Designing a minibinder against a DUF4062 domain

The binder covers an exposed β-strand edge and a neighbouring helix on a DUF4062 domain-containing protein from Pseudomonadota. This surface combines a hydrophobic groove with charged residues around its rim. Every effect reported here rests on a computed assessment of a predicted interface, so neither structures nor outcomes are measured.

Target: MDKRYQVFISSTFQDLQNARQEVSQALLRADCFPAGMELFPAADEEQFEFIKTVIDQSDYYVIISAGRYGSIHPGTMLSYTEMEYDYAVEIGKPVIRLLHKDPKSIADEDDGKLAKLLTFRNKMRESRMVAF

Starting binder, 71 residues: EEEEEEVEVESKEDENGKSILVIYFSSSMLLPLLRFIAFLIKHFGRKPGFKAIRSDSKLFLKEFKEFRKLQ

Modelled complex:
């Protein structure tokens, strides 16, 4: 029996619903377990603690970053997508980063969120990890 | 078409030696990329070849192009 891998899919939801469905279907056809925020469409602190347990159990973490930064958690002032990414990196999961080539061309959030998105993209693109 | 030319890949290592793969996609290439990633995880998730593909941007692109031909 081949191992069935659990793959956590992290992305904004409203603009990427079709992509999330497609990757989930592709993973199921490949005999893998897709996991993601579809289990928790309305996030709060208790749901994020559960999301962390799902990331803990995942073999791979895939993030799709397009034109939206997403909903901001009032306690951290980060998007839920960024909170998930930070956790996955913190615990050393294999991270696959999918970034749109021109996020400004497809951006549809206010300028404050766009600025956060571009900063988050730069975090994901850095060759130097902060852990000295 | 030239859809495969709309994908760029960077591969880097962090200070702990872990591979960092960053894939840049045009809107039309997202779904093909996601199908390819699912294929890689299924067939190479336990094999040294997956680490090589995740560590080498040129190899990633070559394998993606080959995958697209079979679709």
């Amino acid at each position: 029996m081949d191992k069935r891998y659990q793959v956590f899919i992290s992305s904004t939801f409203q603009d990427l619903q079709n992509a999330r469905q497609e990757v989930s279907q592709a993973l199921l056809r490949a005999d893998c377990f897709p996991a993601g925020m579809e289990l928790f469409p309305a996030a709060d602190e208790e749901q994020f603690e559960f999301i962390k347990t799902v990331i803990d159990q995942s073999d791979y973490y895939v993030i799709i970053s397009a034109g939206r930064y997403g909903s901001i958690h009032p306690g951290t002032m980060l998007s839920y997508t960024e909170m998930e990414y930070d956790y996955a990196v913190e615990i050393g999961k294999p991270v696959i980063r999918l970034l749109h080539k021109d996020p400004k061309s497809i951006a549809d959030e206010d300028d404050g969120k766009l600025a956060k998105l571009l900063t988050f993209r730069n975090k994901m693109r850095e060759s130097r990890m902060v852990a000295f | 078409e030239e859809e495969e030319e709309e994908v760029e890949v960077e591969s880097k290592e962090d200070e702990n030696g872990k591979s960092i793969l960053v894939i840049y996609f045009s809107s039309s290439m997202l779904l093909p990329l996601l199908r390819f990633i699912a294929f890689l995880i299924k067939h190479f998730g336990r094999k040294p070849g997956f680490k090589a593909i995740r560590s080498d941007s040129k190899l990633f692109l070559k394998e993606f192009k080959e995958f697209r031909k079979l679709q």

At the start, the binder's second strand pairs with the target's backbone from R97 to K101, while its first helix lies against target A19, V23, A26 and L27. Each step makes substitutions in the running best, initially this design, and is compared with it.

Step 1. What follows from E8D/S27G/F50G, given that E8 rests on target K101, S27 hydrogen-bonds to target H100 and F50 lies against target Y60? Prediction: affinity is about unchanged, and the starting design stays. D8 only grazes K101, and neither glycine keeps a steady contact, suggesting that these three interactions contribute little at this stage.

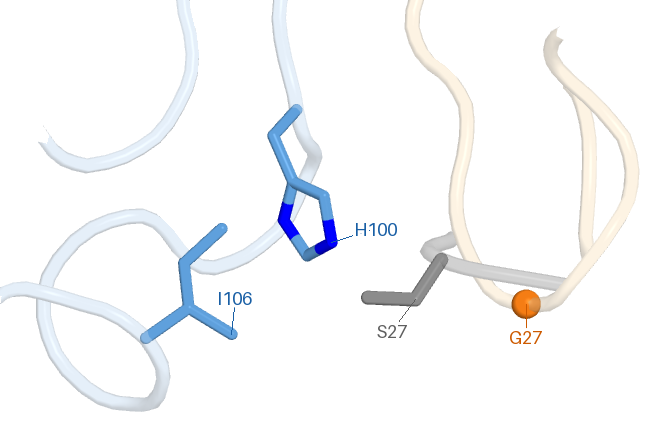
S27G beside target H100 and I106, with the old side chain gray, the new one orange and target residues blue. These views use one predicted model apiece and draw its polar contacts as dashes; the text counts only contacts that most of the models share.

Step 2. Strand residue K18 skims target G92, while F25 nestles among target I64, L98, L99 and H100. How does K18Y/F25I fare? Prediction: it binds far more weakly. Y18 finds no steady partner, and I25 keeps the backbone hydrogen bonds but loses the packing. A short, branched side chain probably cannot fill the space the ring occupied.

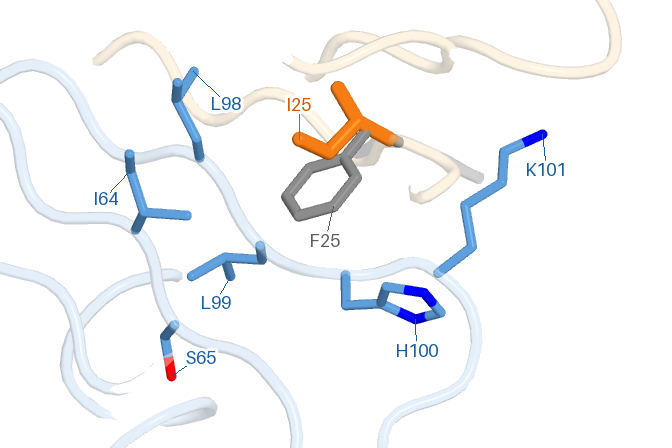
F25I with target I64, S65 and L98 to K101.

Step 3. What does F25Y/L30A do, changing that same ring and a helix leucine that touches target A19 and I64? Prediction: there is no appreciable change, and neither substitution is kept. Y25 retains the packing and adds a hydrogen bond to the backbone of target S65, while A30 contacts target F13 and L16 instead. A gain and a loss may cancel.

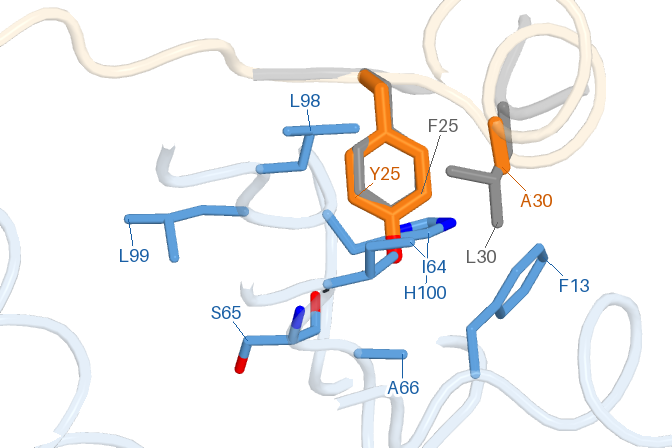
F25Y/L30A with target F13, I64, S65 and L98.

Step 4. Helix residue L34 sits against target A19, V23, I64 and L98. What happens when it changes along with the ring, in F25Y/L34S? Prediction: the variant binds more tightly and becomes the running best. Y25 again bonds to target S65, whereas S34 touches only target V23. The hydroxyl may be satisfying a backbone group, although the two effects cannot be separated.

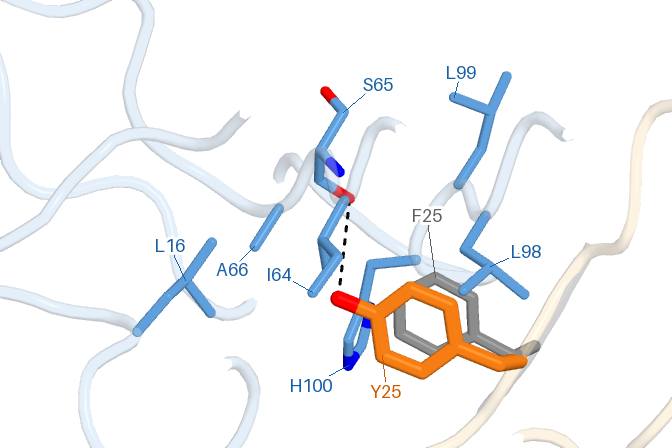
F25Y with target I64, S65, L98 and H100.

Step 5. Binder I23 pairs with the target strand and touches its L98, Y25 fills the pocket by target I64, and I41 meets target Y5, V7 and Y60. What is the effect of I23V/Y25H/I41M? Prediction: affinity falls sharply. The pose shifts, H25 makes hydrogen bonds but loses I64, and M41 loses Y5. Polar contacts seem a poor replacement for hydrophobic packing here.

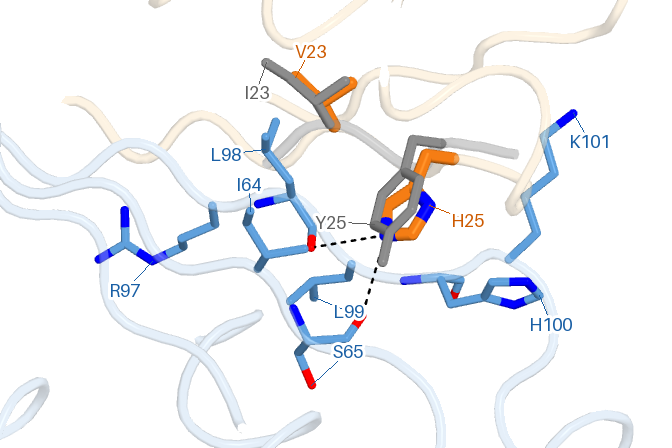
Y25H/I23V with target I64, S65 and R97 to K101.

Step 6. How does I23D/S34L compare, where I23 bonds to the backbone of target R97 and L99, and S34 touches target V23? Prediction: it is a weaker binder. L34 reaches target L98, but D23 abandons strand pairing for a salt bridge with target R125, and the pose moves. A charge probably suits this hydrophobic strand position badly.

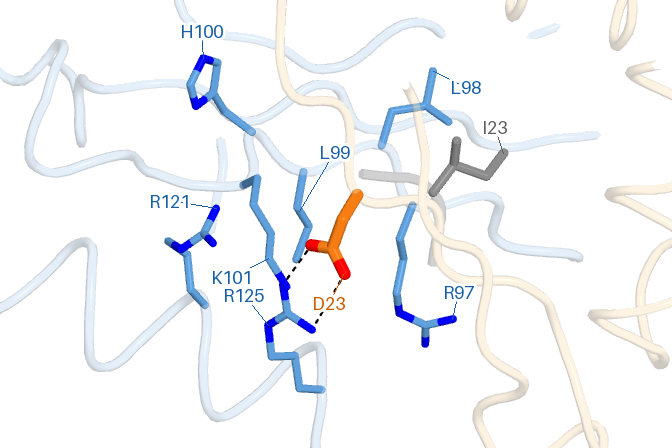
I23D with target R97 to K101 and R125.

Step 7. I23 lies on target L98, S27 now only brushes target H100, and R35 is near the like-charged target R29. What comes of I23V/S27E/R35E? Prediction: affinity rises, and all three are carried forward. Binder V23 preserves the strand contacts, E27 packs against and hydrogen-bonds to H100, and E35 forms a salt bridge with R29. Turning repulsion into attraction plausibly contributes.

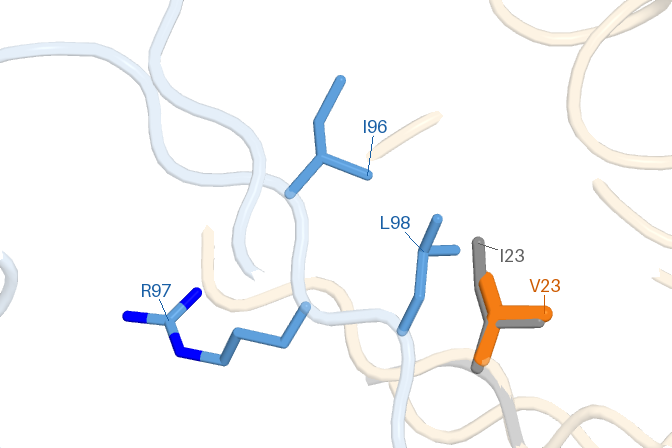
I23V with target I96, R97 and L98.

Step 8. Y24 lies on target L99 and K101 and hydrogen-bonds to target R125, Y25 occupies its pocket, and loop residue R46 packs and bonds with target Y5. What does Y24A/Y25F/R46G bring? Prediction: the effect is negative. A24 keeps only K101, and G46 trades Y5 for a backbone bond to target Y60. Since F25 keeps the ring's contacts, the two truncations are the likelier cause.

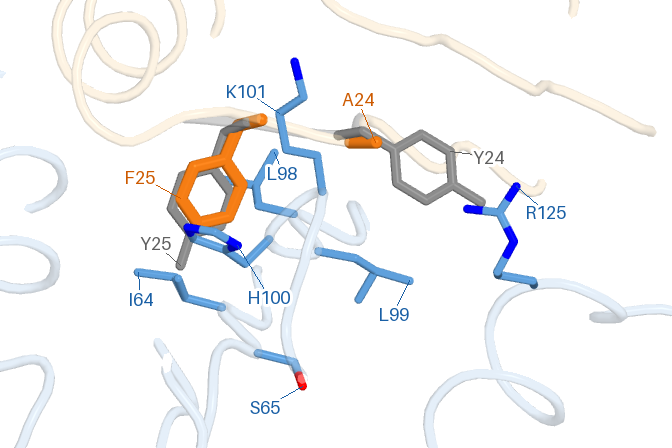
Y25F/Y24A with target I64, L98, L99, K101 and R125.

Step 9. What about L21I/Y25F/F50M, with L21 touching target I96 and pairing with target R97, Y25 against target I64, and F50 on target Y60? Prediction: the variant binds more weakly. F25 and M50 keep their predecessors' partners, but I21 loses both I96 and the backbone bond. The end of the paired strand may be loosening.

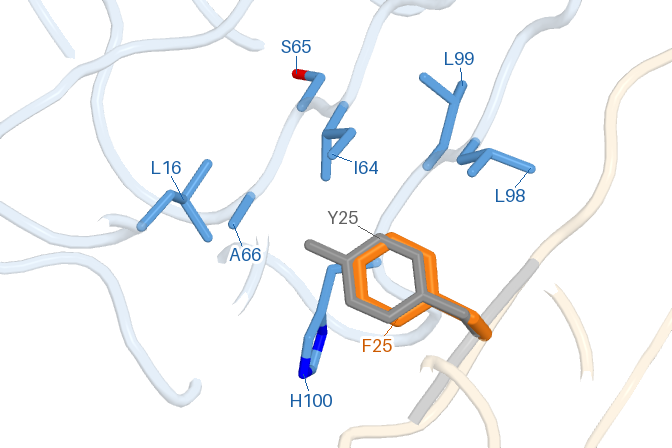
Y25F with target I64, S65, L98 and H100.

Step 10. In the first helix, A38 faces target A26 and L27, and K42 forms a salt bridge with target D31, while F50 in the next helix meets target Y60. How does A38L/K42Q/F50W perform? Prediction: it is a much weaker binder. L38 touches target A30 instead, Q42 loses contact, and W50 moves to target P94 and I96. The bulkier leucine may unseat the helix, which also loses the bridge from E35 to target R29.

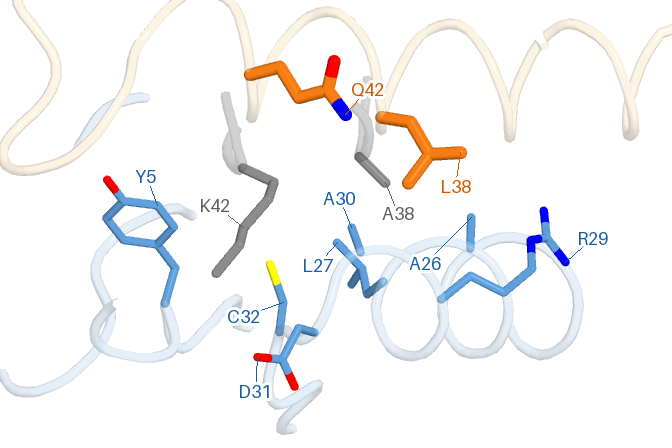
A38L/K42Q with target A26, L27, A30 and D31.

Step 11. First-strand residue E10 forms a salt bridge with target R125, and F50 rests on target Y60. Where does E10M/F50L lead? Prediction: affinity drops steeply. The binder adopts a different pose, with M10 grazing target H100 and K101, and L50 lacking a steady partner. The lost charge pair may have helped position the sheet.

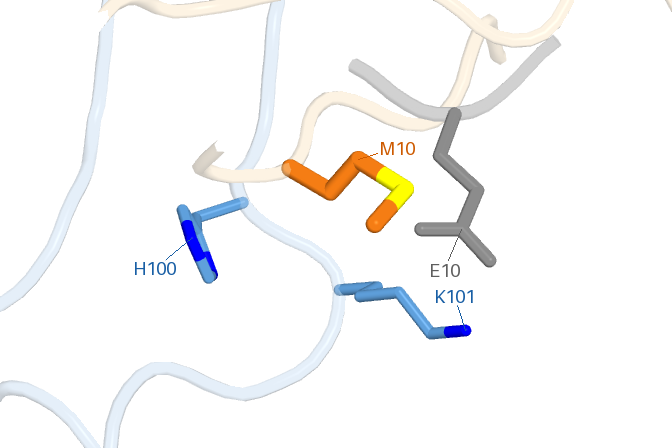
E10M in a superposition of the two binders, with target H100 and K101.

Step 12. K12 hydrogen-bonds to the backbone of target R125, D14 skims target S127, and V22 lies among target R97, L99 and R125. What results from K12W/D14N/V22D? Prediction: the effect is strongly negative. W12 and N14 hardly reach the target, and the pose shifts. D22 gains a salt bridge with R97, which apparently cannot make up for the lost packing and hydrogen bonds.

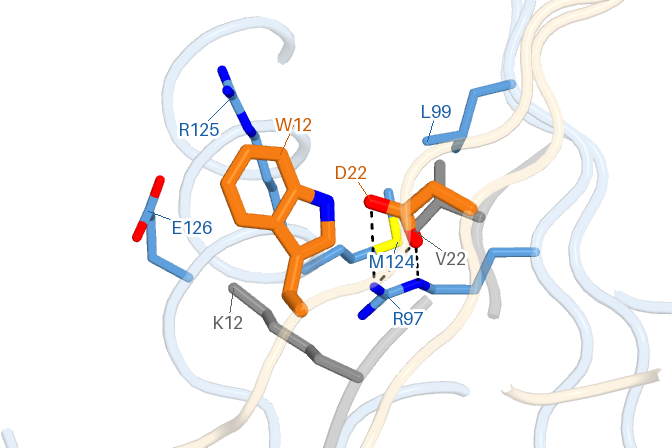
V22D/K12W with target R97, L99 and R125.

Step 13. How does Y24Q/E35R affect binding, when Y24 spans target L99, K101 and R125, and E35 pairs with target R29? Prediction: affinity falls. Q24 retains only K101, and R35 merely brushes target A26. Glutamine lacks the ring's broad surface and arginine cannot pair with R29, so either could be responsible.

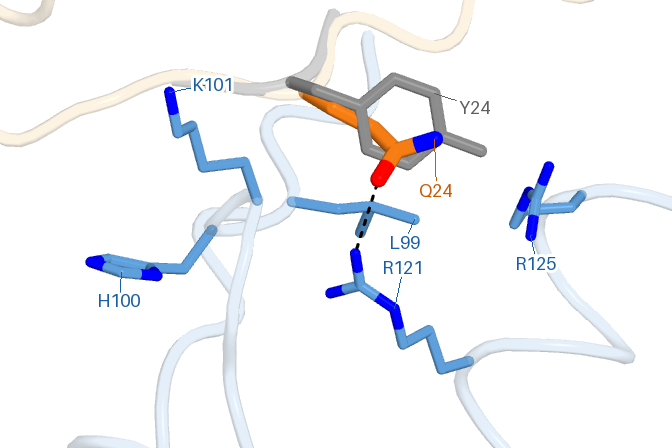
Y24Q with target L99, K101 and R125.

Step 14. Loop residue E15 skims target M129 and V130, L30 touches target A19, and E35 bridges to target R29. What is expected of E15Y/L30N/E35R? Prediction: it binds far more weakly. No reliable pose emerges, so contacts cannot explain the result. A polar residue in the groove and the charge reversal are both plausible causes.

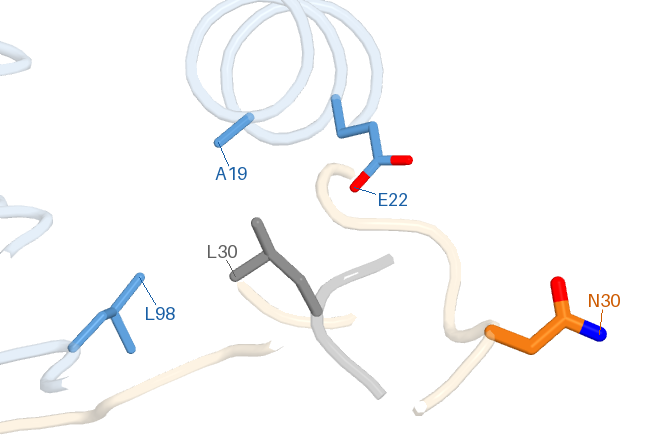
L30N superposed on the running best, with target A19, E22 and L98.

Step 15. What does Y24I/S26A do, replacing the tyrosine bonded to target R125 and a loop serine against target K101? Prediction: affinity falls a long way. I24 touches only K101, binder A26 has no steady contact, and the shifted pose breaks the bond from E27 to target H100. Hydrophobicity alone seems insufficient at position 24.

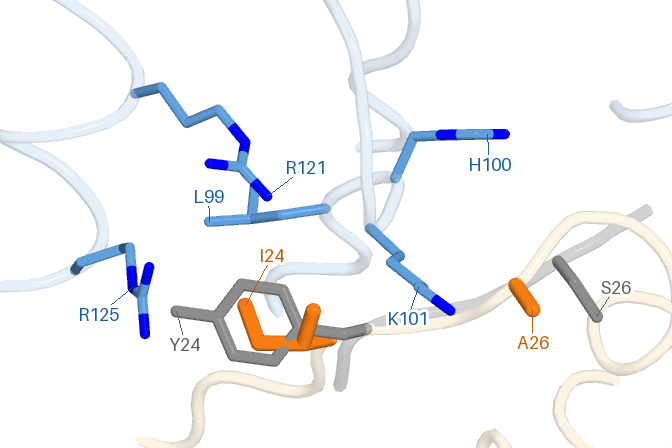
Y24I/S26A with target L99, H100, K101 and R125.

Step 16. E35 pairs with target R29, and R46 contacts target Y5 through both backbone and side chain. How does E35D/R46S turn out? Prediction: it is a far weaker binder. D35 keeps the salt bridge, but S46 keeps only the backbone bond, and K42 loses its bridge to target D31. This end of the interface may depend on the arginine's reach.

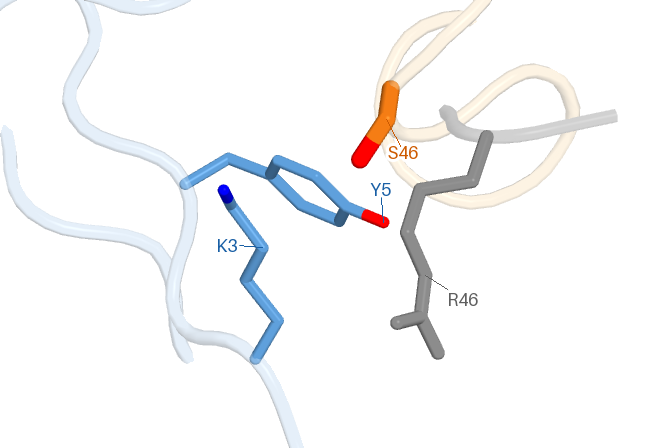
R46S with target K3 and Y5.

Step 17. What follows from E15D/L21R, with E15 at the fringe near target M129, and L21 against target I96 and paired with target R97? Prediction: there is a large negative effect. The complex has no dependable pose, leaving the cause uncertain. Arginine would put a charge against a hydrophobic residue, which looks more disruptive than shortening a peripheral acid.

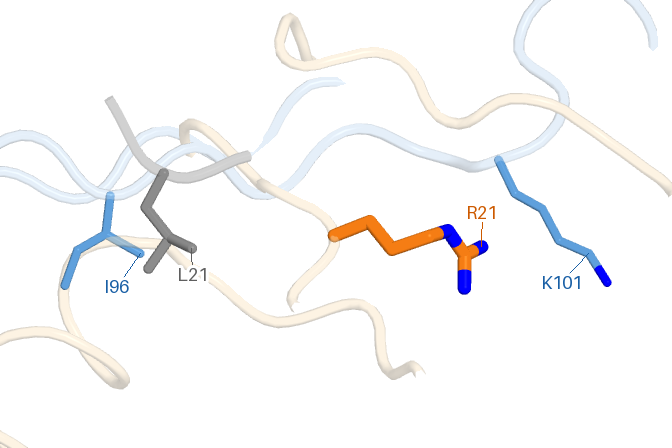
L21R superposed on the running best, with target I96 and K101.

Step 18. Strand residue S11 has no steady target partner, and S34 touches only target V23. What is the effect of S11A/S34I? Prediction: the variant binds more tightly and becomes the running best. A11 makes no steady contact either, while I34 spans target V23 and L98, and binder L30 and I37 gain target I64 and L98, respectively. A better-filled groove is the likely reason, though an indirect effect of A11 remains possible.

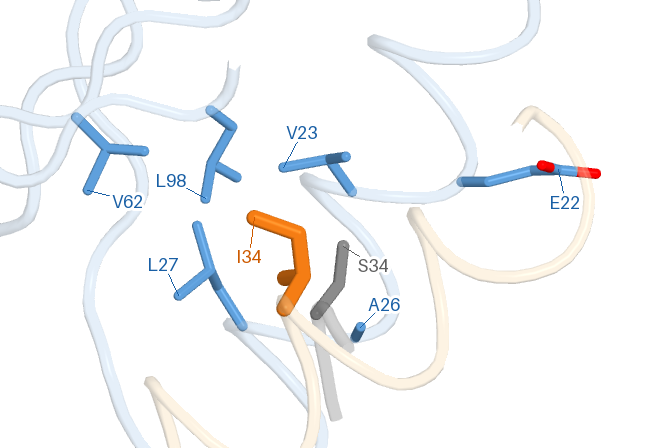
S34I with target V23, L27, V62 and L98.

Step 19. E10 bridges to target R125, E15 now lacks a steady partner, and R54 in the second helix lies on target I96. How does E10M/E15Y/R54E fare? Prediction: affinity falls greatly. M10 touches R125 without pairing charges, Y15 finds no steady contact, and E54 only grazes target P94 and I96. As in step 11, losing the salt bridge may matter.

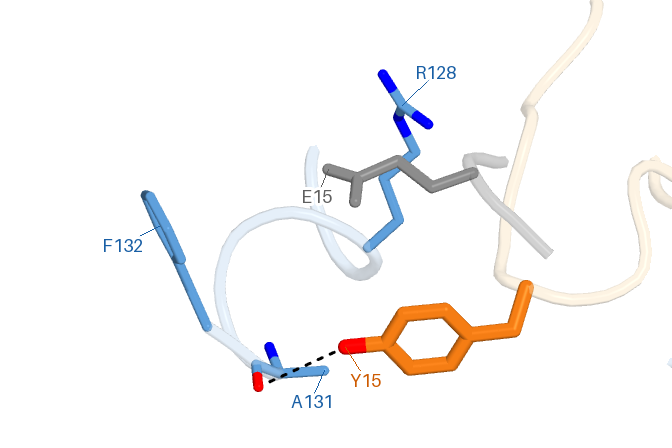
E15Y in a superposition of the two binders, with target R128, A131 and F132.

The best design overall comes from step 18. It carries S11A/I23V/F25Y/S27E/L34I/R35E relative to the start and is predicted to bind far more tightly, with a confidently modelled interface.

Final binder: EEEEEEVEVEAKEDENGKSILVVYYSESMLLPLIEFIAFLIKHFGRKPGFKAIRSDSKLFLKEFKEFRKLQ

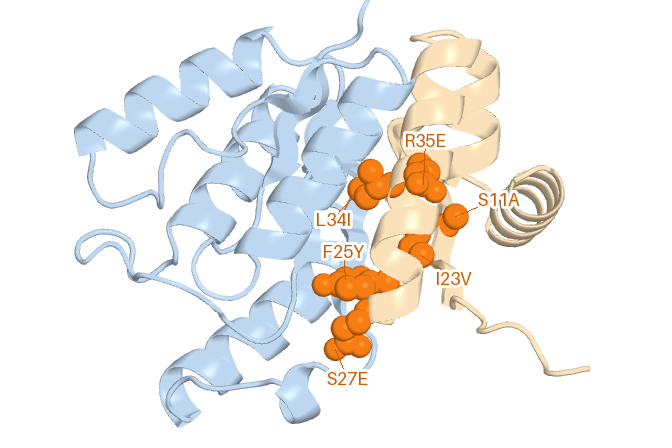
The final complex, with the target pale blue, the binder pale orange and side chains that differ from the start as orange spheres.

What does this target want from a binder? Because substitutions came in groups, the preferences at single positions are inferences. The predictions favor a strand paired with target R97 to K101, with hydrophobic residues at binder positions 21 to 23 and tyrosines at 24 and 25. Binder Y24 covers target L99 and reaches R125, while Y25 fills the pocket by target I64 and can bond to the S65 backbone.

Along the binder's helix, the predictions favor isoleucine at 34 in the groove, supported by L30, I37 and I41, and a small alanine at 38. Around the rim, they favor binder E10 opposite target R125, E27 by target H100, E35 opposite target R29 and K42 opposite target D31, with a long arginine kept at 46. They argue against charges at binder positions 21 to 23, losing the large rings at 24 and 25, bulk at 38, and a positive charge facing target R29.